The starting design is a 68-residue minibinder against a YjeF C-terminal domain-containing protein from Nitritalea halalkaliphila. Its second helix lies along a largely hydrophobic helical surface, flanked by its first helix. Its third helix meets an aromatic patch, and a short strand pairs with a target strand. All structures and binding effects here are computer predictions, not measurements.

Target: MLWLSGLAWQKFSEAEWLGFLQQLPFPVVLDADALNLVAKYPGSRALIPKGSILTPHVKEFERLVGPAGDQEERIQQAKTFAQAHDCIVVVKGAHSLIALPNGQSFFNSTGSPYMATAGSGDVLTGMLLAFLGMGYTSEHAALCGVFYHGLAGELAGAKLKRGTLASDIIAHIPEALFPDIEDG

Starting design: MSERAERIRRAAAEVVERIRAGGDSSEAVVEVVEALLRRFAARIDGDDDDYDPFDRAASLGLRLVEEQ

A model of the two together, with the target as the first chain:
Amino acid sequence: MLWLSGLAWQKFSEAEWLGFLQQLPFPVVLDADALNLVAKYPGSRALIPKGSILTPHVKEFERLVGPAGDQEERIQQAKTFAQAHDCIVVVKGAHSLIALPNGQSFFNSTGSPYMATAGSGDVLTGMLLAFLGMGYTSEHAALCGVFYHGLAGELAGAKLKRGTLASDIIAHIPEALFPDIEDG
Amino acid sequence: MSERAERIRRAAAEVVERIRAGGDSSEAVVEVVEALLRRFAARIDGDDDDYDPFDRAASLGLRLVEEQ
Repeated sequence: MLWLSGLAWQKFSEAEWLGFLQQLPFPVVLDADALNLVAKYPGSRALIPKGSILTPHVKEFERLVGPAGDQEERIQQAKTFAQAHDCIVVVKGAHSLIALPNGQSFFNSTGSPYMATAGSGDVLTGMLLAFLGMGYTSEHAALCGVFYHGLAGELAGAKLKRGTLASDIIAHIPEALFPDIEDG
Repeated sequence: MSERAERIRRAAAEVVERIRAGGDSSEAVVEVVEALLRRFAARIDGDDDDYDPFDRAASLGLRLVEEQ
């Protein structure tokens, strides 16, 4: 089963953190404070369950692998990390980069600037967990989660503009997944 | 009842239980997991078991980054 980034990880000693990772029997989603612990304790990387999905924003990713001089270098850093640790790396941005452990990478085309609101990252985490819980491979869960999160954000943002909240994104997930295209 | 829909409902209950038991977590995450999994299970039970959101995502919005 899957794990959320919302735990108070900043209180963990290195031994507690590594011990926790070693005991995980399934892929997890790592975001926020969990990613900062991976950066802080490099021994973590070998213990990340295979098929886990990491969702750093650019600064969190730079803590993991160092800065990039350009986007081409950032793509290569993400591919290298995903391959080395058999995980999926989602570098969040206006067009999120998704690097797979097989060496493929993708840019997502959906999203809205109005999604830059508190809690939007937690919505993405929930979508990733939901797709994993449905039995999708980690690769497909990451691709679907990023795409439909962005599409739900487009739908919410088109209506609410700067007033868009994370709860509005959630409310538009059904429309994103099940467009009313047959009977209107 | 579809076996797939039943697995999805069980997964929803297990994920929500782990979120709540695992400590501090965002209410938004719980809401998304419950809503998404419940809607998929209902869609599968409604005999739309061919629906795969991956096919739509792949056709509409993912751009492969070519090998450098």

Each trial mutates the working design, meaning the best binder so far, and is judged against it.

## Trial 1: position 56

Binder Arg56, in helix 3, rests against target Tyr148 and Pro179 and hydrogen-bonds to the Ala176 backbone. With phenylalanine in its place, is predicted binding tighter, looser or the same?

Result: Looser, so the mutation is dropped. The binder can no longer be placed reliably. A rigid ring may fit poorly here.

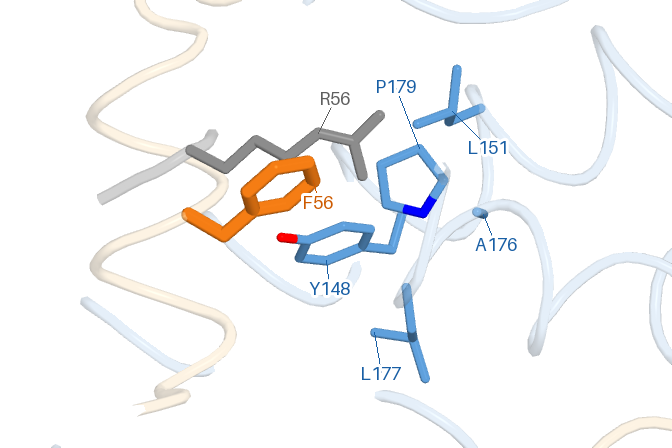
Phenylalanine in place of Arg56 near target Tyr148 and Pro179, with the old side chain gray, the new one orange and target residues blue. These views use one predicted model apiece and draw its polar contacts as dashes; a bond that most other predictions lack is treated as absent in the text.

## Trial 2: positions 24 and 65

Binder Asp24, in a loop, grazes target Gly6. Binder Val65, in the strand, pairs with target Ser105 and contacts Ile75, Phe106 and Phe107. Would glutamate in place of both be expected to give a better binder?

Result: No, an equivalent one, and neither is kept. Glu24 hydrogen-bonds to target Trp9. Glu65 keeps the backbone pairing and trades target Phe106 for a salt bridge with Lys79, perhaps an even exchange.

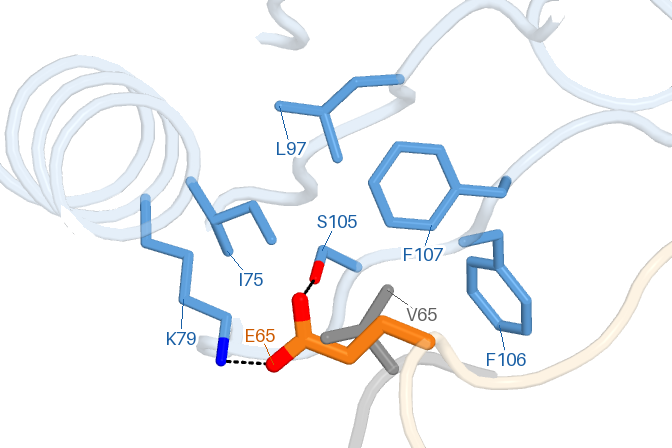
Glutamate in place of Val65, near target Ile75, Lys79 and Phe107.

## Trial 3: positions 54 and 56

In helix 3, binder Phe54 lies against target His140, Leu143 and Cys144, and binder Arg56 against target Tyr148 and Pro179. What happens to predicted affinity with arginine in place of Phe54 and methionine in place of Arg56?

Result: It falls sharply, and both are discarded. No dependable binding mode emerges. Burying a charge where the ring sat is a plausible cause, though the two mutations are not separated.

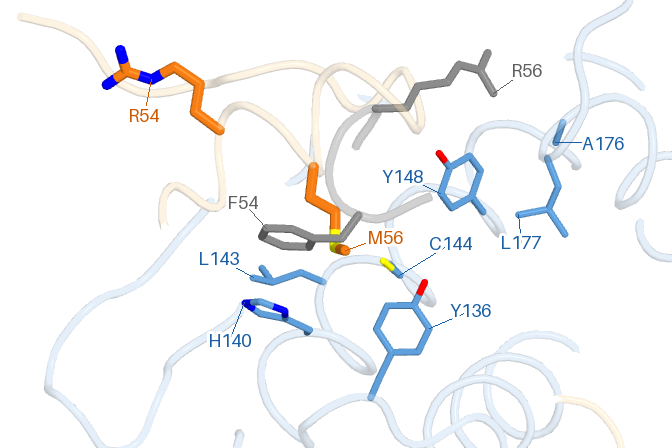
Arginine in place of Phe54 and methionine in place of Arg56, overlaid on the earlier pose near target His140, Cys144 and Tyr148.

## Trial 4: position 61

Binder Gly61, in the loop before the strand, hydrogen-bonds through its backbone to target Ser109. Does arginine in its place make modelled binding tighter, looser or the same?

Result: Looser, so glycine stays. The binder's placement becomes uncertain. The loop may need a backbone conformation that only glycine adopts easily.

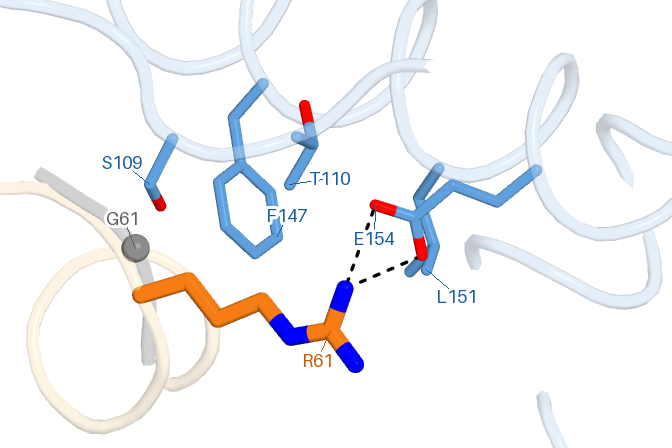
Arginine in place of Gly61, near target Ser109, Phe147 and Glu154.

## Trial 5: position 56

Would asparagine in place of Arg56, which reaches target Tyr148, Ala176 and Pro179, give a better predicted binder?

Result: No, a worse one, and it is set aside. There is no trustworthy structure to inspect, but a short polar amide may suit the neighboring tyrosine and proline rings poorly.

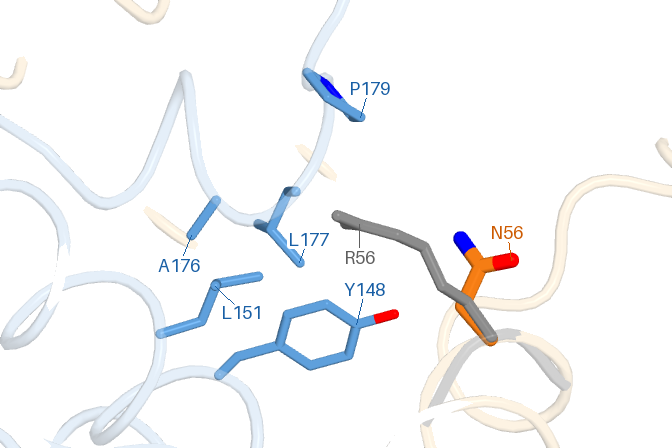
Asparagine in place of Arg56, near target Tyr148, Ala176 and Pro179.

## Trial 6: positions 54 and 65

Binder Phe54 contacts target His140, Leu143 and Cys144, while binder Val65 lies along the target strand. How does computed affinity respond to tyrosine in place of Phe54 and glutamine in place of Val65?

Result: It holds steady, and neither is adopted. Tyr54 retains target His140 and Cys144, and Gln65 still pairs with target Ser105, though binder Leu60 leaves target Phe147. Preserving the ring and the pairing seems sufficient.

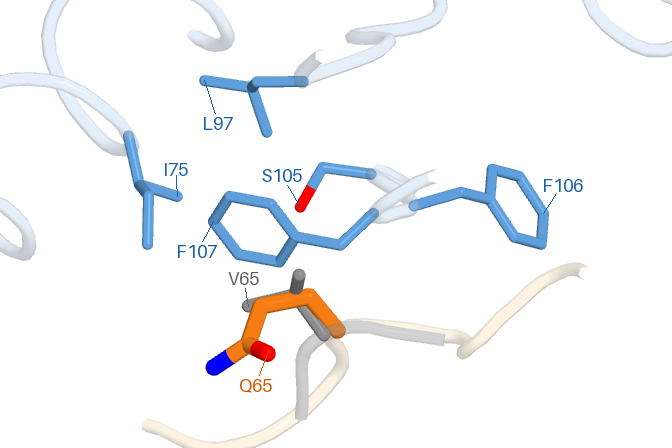
Glutamine in place of Val65, near target Ile75, Ser105 and Phe107.

## Trial 7: positions 33 and 61

Binder Val33, in helix 2, sits over target Gly126, and binder Gly61 bonds to target Ser109. With leucine in place of Val33 and phenylalanine in place of Gly61, is predicted binding tighter, looser or the same?

Result: Looser, and both are dropped. The complex has no reliable arrangement. Losing glycine may again be responsible, although Leu33 could contribute.

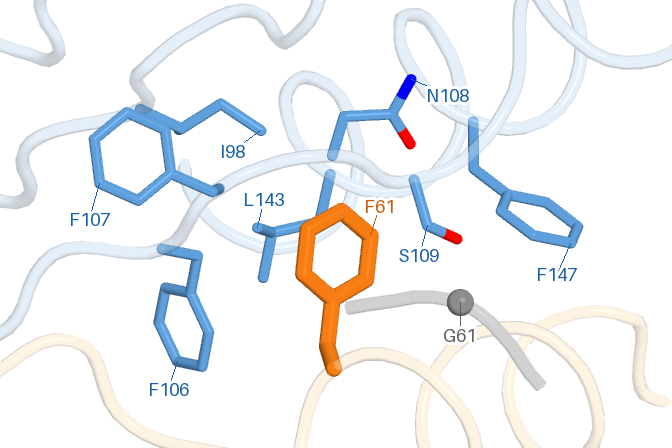
Phenylalanine in place of Gly61, overlaid on the earlier pose near target Phe107, Ser109 and Phe147.

## Trial 8: position 39

Binder Arg39, in helix 2, leans on target Phe178. Is serine in its place expected to give a better binder?

Result: Yes, a better one, and Ser39 enters the working design. It contacts target Pro174. Binder Leu62 gains target Asn108, while binder Ala11 and Leu60 lose contacts. A smaller side chain may let the helix settle more comfortably.

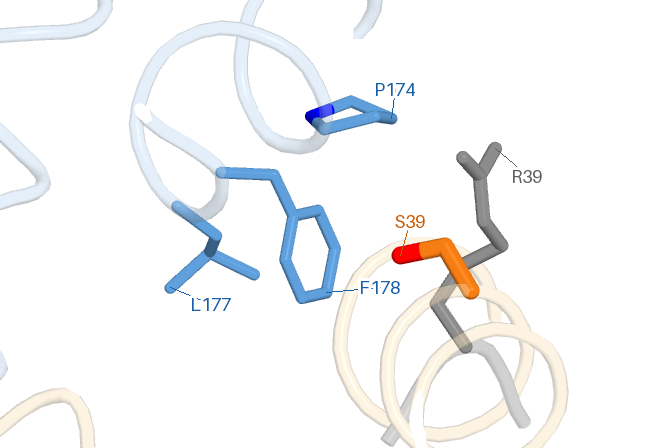
Serine in place of Arg39, near target Pro174 and Phe178.

## Trial 9: positions 18 and 67

Binder Arg18, in helix 1, contacts target Met1, and binder Glu67, in the tail, brushes target Lys79. What happens to predicted affinity with glutamine in place of both?

Result: It holds steady, so neither is kept. Gln18 shifts to target Leu2 and Gln67 only skims the surface, apparently adding little.

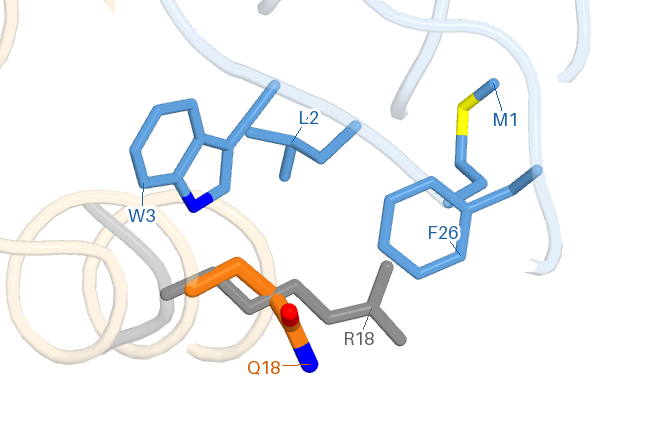
Glutamine in place of Arg18, near target Met1 and Leu2.

## Trial 10: position 61

With asparagine in place of Gly61, the backbone partner of target Ser109, is computed binding tighter, looser or the same?

Result: Looser, and glycine remains. Asn61 loses the hydrogen bonds to target Ser109, and added packing by binder Arg56 and Leu60 does not compensate. Even this modest side chain seems to disturb the loop.

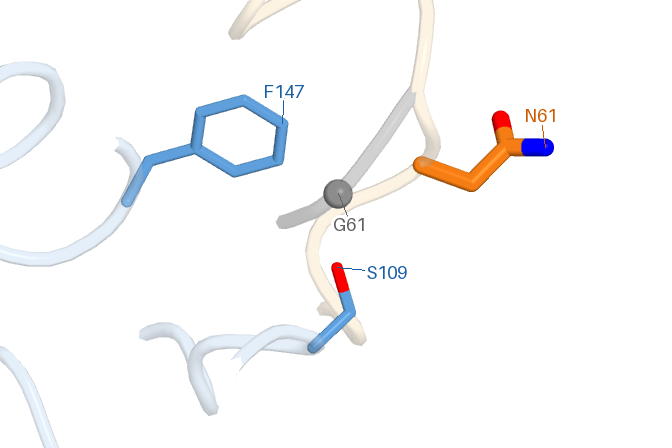
Asparagine in place of Gly61, near target Ser109 and Phe147.

## Trial 11: position 29

Binder Val29, in helix 2, touches target Asp122 and Thr125. Would arginine in its place give a better predicted binder?

Result: No, an equivalent one, so it is not adopted. Arg29 forms a salt bridge with target Asp122, hydrogen-bonds to Thr125 and contacts Trp3 and Gly126. The cost of stripping water from the charges may cancel these gains.

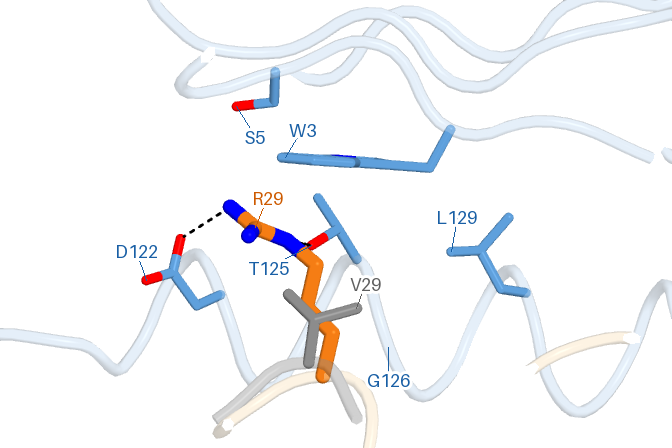
Arginine in place of Val29, near target Trp3, Asp122 and Thr125.

## Trial 12: positions 29 and 56

Binder Val29 meets target Asp122 and Thr125, while binder Arg56 bonds to target Ala176 and touches Pro179. What happens to modelled affinity with arginine in place of Val29 and valine in place of Arg56?

Result: It rises, and both are carried forward. Arg29 again bridges to target Asp122, while Val56 lightly touches target Phe147, Tyr148 and Pro179. Binder Val15, Val33 and Phe54 gain packing as some other contacts lapse. Since Arg29 alone changes little, Val56 appears to matter, by itself or in combination, perhaps because it is compact and nonpolar.

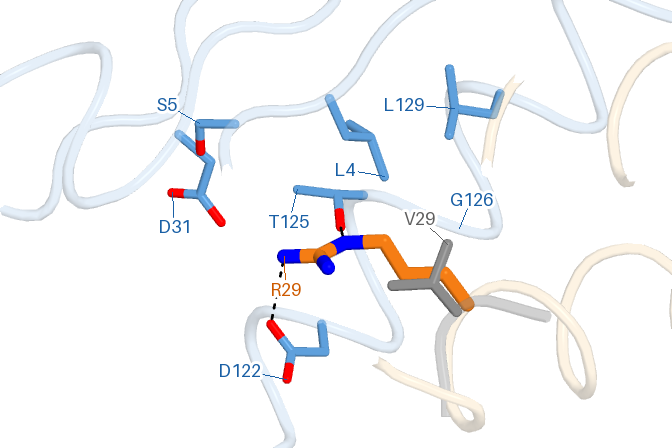
Arginine in place of Val29, near target Leu4, Asp122 and Gly126.

## Trial 13: positions 29 and 67

Binder Arg29 pairs with target Asp122. Binder Glu67 now hydrogen-bonds to target Gln76, close to the like-charged Glu72. With leucine in place of Arg29 and aspartate in place of Glu67, is predicted binding tighter, looser or the same?

Result: Looser, and both are rejected. Leu29 contacts target Trp3, Asp122 and Thr125, and Asp67 gains a salt bridge with target Lys79. Covering Asp122 without a countercharge may be costly here, but neither mutation is tested alone.

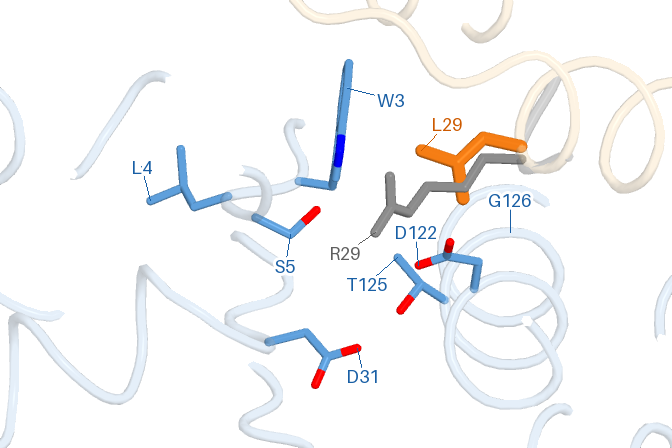
Leucine in place of Arg29, near target Trp3, Asp122 and Thr125.

## Trial 14: position 65

Binder Val65 shares a backbone hydrogen bond with target Ser105. Would proline in its place be expected to give a better binder?

Result: No, an equivalent one, so valine stays. Proline has no backbone NH and the bond disappears, but contacts with target Ile75, Ser105 and Phe107 persist. A new salt bridge from binder Arg29 to target Asp31 may help offset the loss.

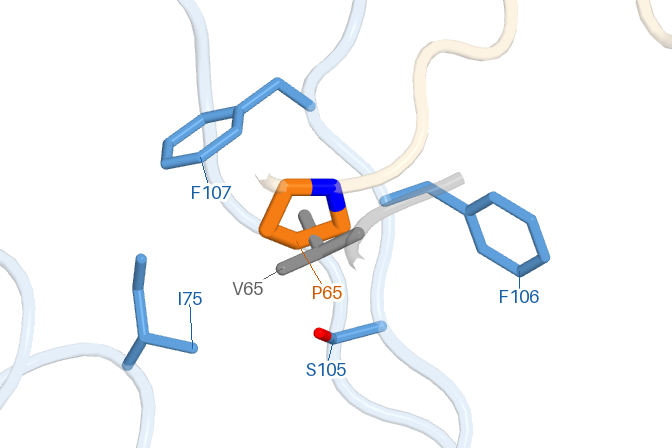
Proline in place of Val65, near target Ile75, Ser105 and Phe107.

## Trial 15: positions 15, 18 and 35

Binder Val15 and Arg18 contact target Leu129 and Met1 respectively, while binder Ala35, in helix 2, scarcely reaches target Ile170 and Pro174. How does predicted affinity respond to threonine in place of Val15, glutamine in place of Arg18 and valine in place of Ala35?

Result: It rises, and all three join the working design. Thr15 keeps target Leu129, Gln18 hydrogen-bonds to the target's Met1 backbone, and Val35 fits against target Ile170 and Pro174. Filling that hydrophobic gap plausibly helps, though the credit cannot be divided.

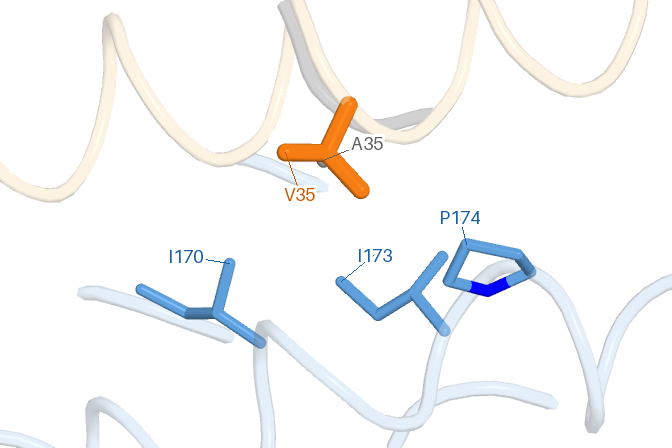
Valine in place of Ala35, near target Ile170, Ile173 and Pro174.

## Trial 16: position 67

Binder Glu67 now has no consistent target partner. Does glutamine in its place make computed binding tighter, looser or the same?

Result: The same, so glutamate stays. Gln67 only grazes target Gln104, suggesting that this tail position contributes little.

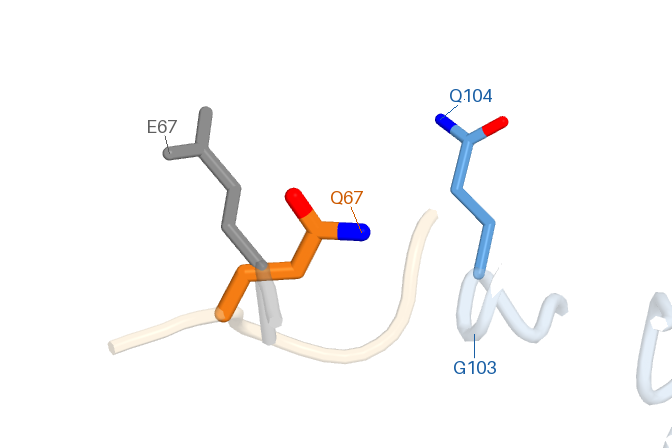
Glutamine in place of Glu67, near target Gly103 and Gln104.

## Trial 17: positions 18 and 54

Binder Gln18 bonds to target Met1, and binder Phe54 sits against target His140, Leu143 and Cys144. Would arginine in place of Gln18 and lysine in place of Phe54 give a better predicted binder?

Result: No, a far worse one, and both are discarded. The binder finds no convincing placement. Earlier working designs tolerate Arg18, so a charge at position 54 is the likelier cause.

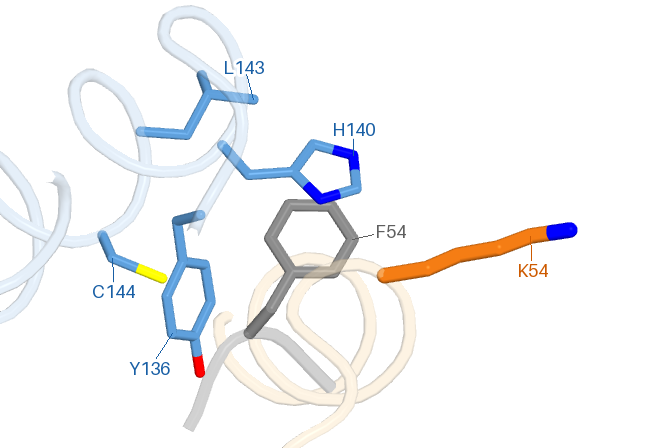
Lysine in place of Phe54, overlaid on the earlier pose near target His140, Leu143 and Cys144.

## Trial 18: position 40

Binder Phe40, in helix 2, contacts target Met134 and Phe178. What happens to predicted affinity with isoleucine in its place?

Result: It rises, and Ile40 is kept. It retains target Met134 and exchanges Phe178 for Leu177. Binder Val35, Pro53 and Phe54 gain contacts, while binder Ile8, Leu36 and Arg43 lose some. The smaller hydrophobic side chain may let its neighbors seat better.

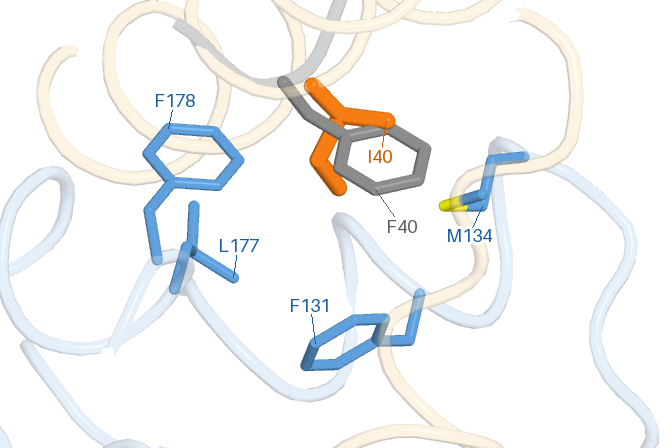
Isoleucine in place of Phe40, near target Met134, Leu177 and Phe178.

## What the predictions favor

The overall best design carries Thr15, Gln18, Arg29, Val35, Ser39, Ile40 and Val56, and is predicted to bind far better than the start.

Final design: MSERAERIRRAAAETVEQIRAGGDSSEARVEVVEVLLRSIAARIDGDDDDYDPFDVAASLGLRLVEEQ

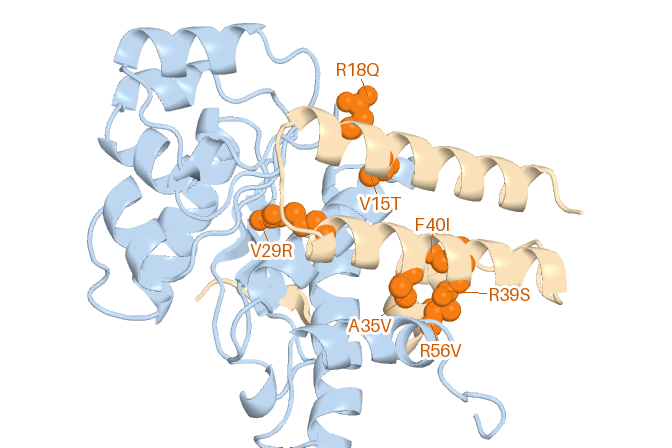
The final complex, with the target pale blue, the binder pale orange and side chains that differ from the start as orange spheres.

The predictions favor a hydrophobic face on helix 2, with binder Val32, Val33, Val35, Leu36, Leu37 and Ile40 covering the target helices around Met127, Ala130, Met134 and Ile173. Beside it, they prefer small serine to arginine at position 39. Arginine at 29, facing target Asp122, is favored together with compact valine at 56, but brings no gain alone. In helix 1, Thr15 and Gln18 are favored as a set with Val35.

Further along the binder, the predictions favor an aromatic ring at 54 and glycine at 61, while position 65 accepts varied side chains and glutamine serves as well as glutamate at 67. They argue against a positive charge at 54, phenylalanine or asparagine at 56, any tested replacement for Gly61, and leucine at 29 combined with aspartate at 67.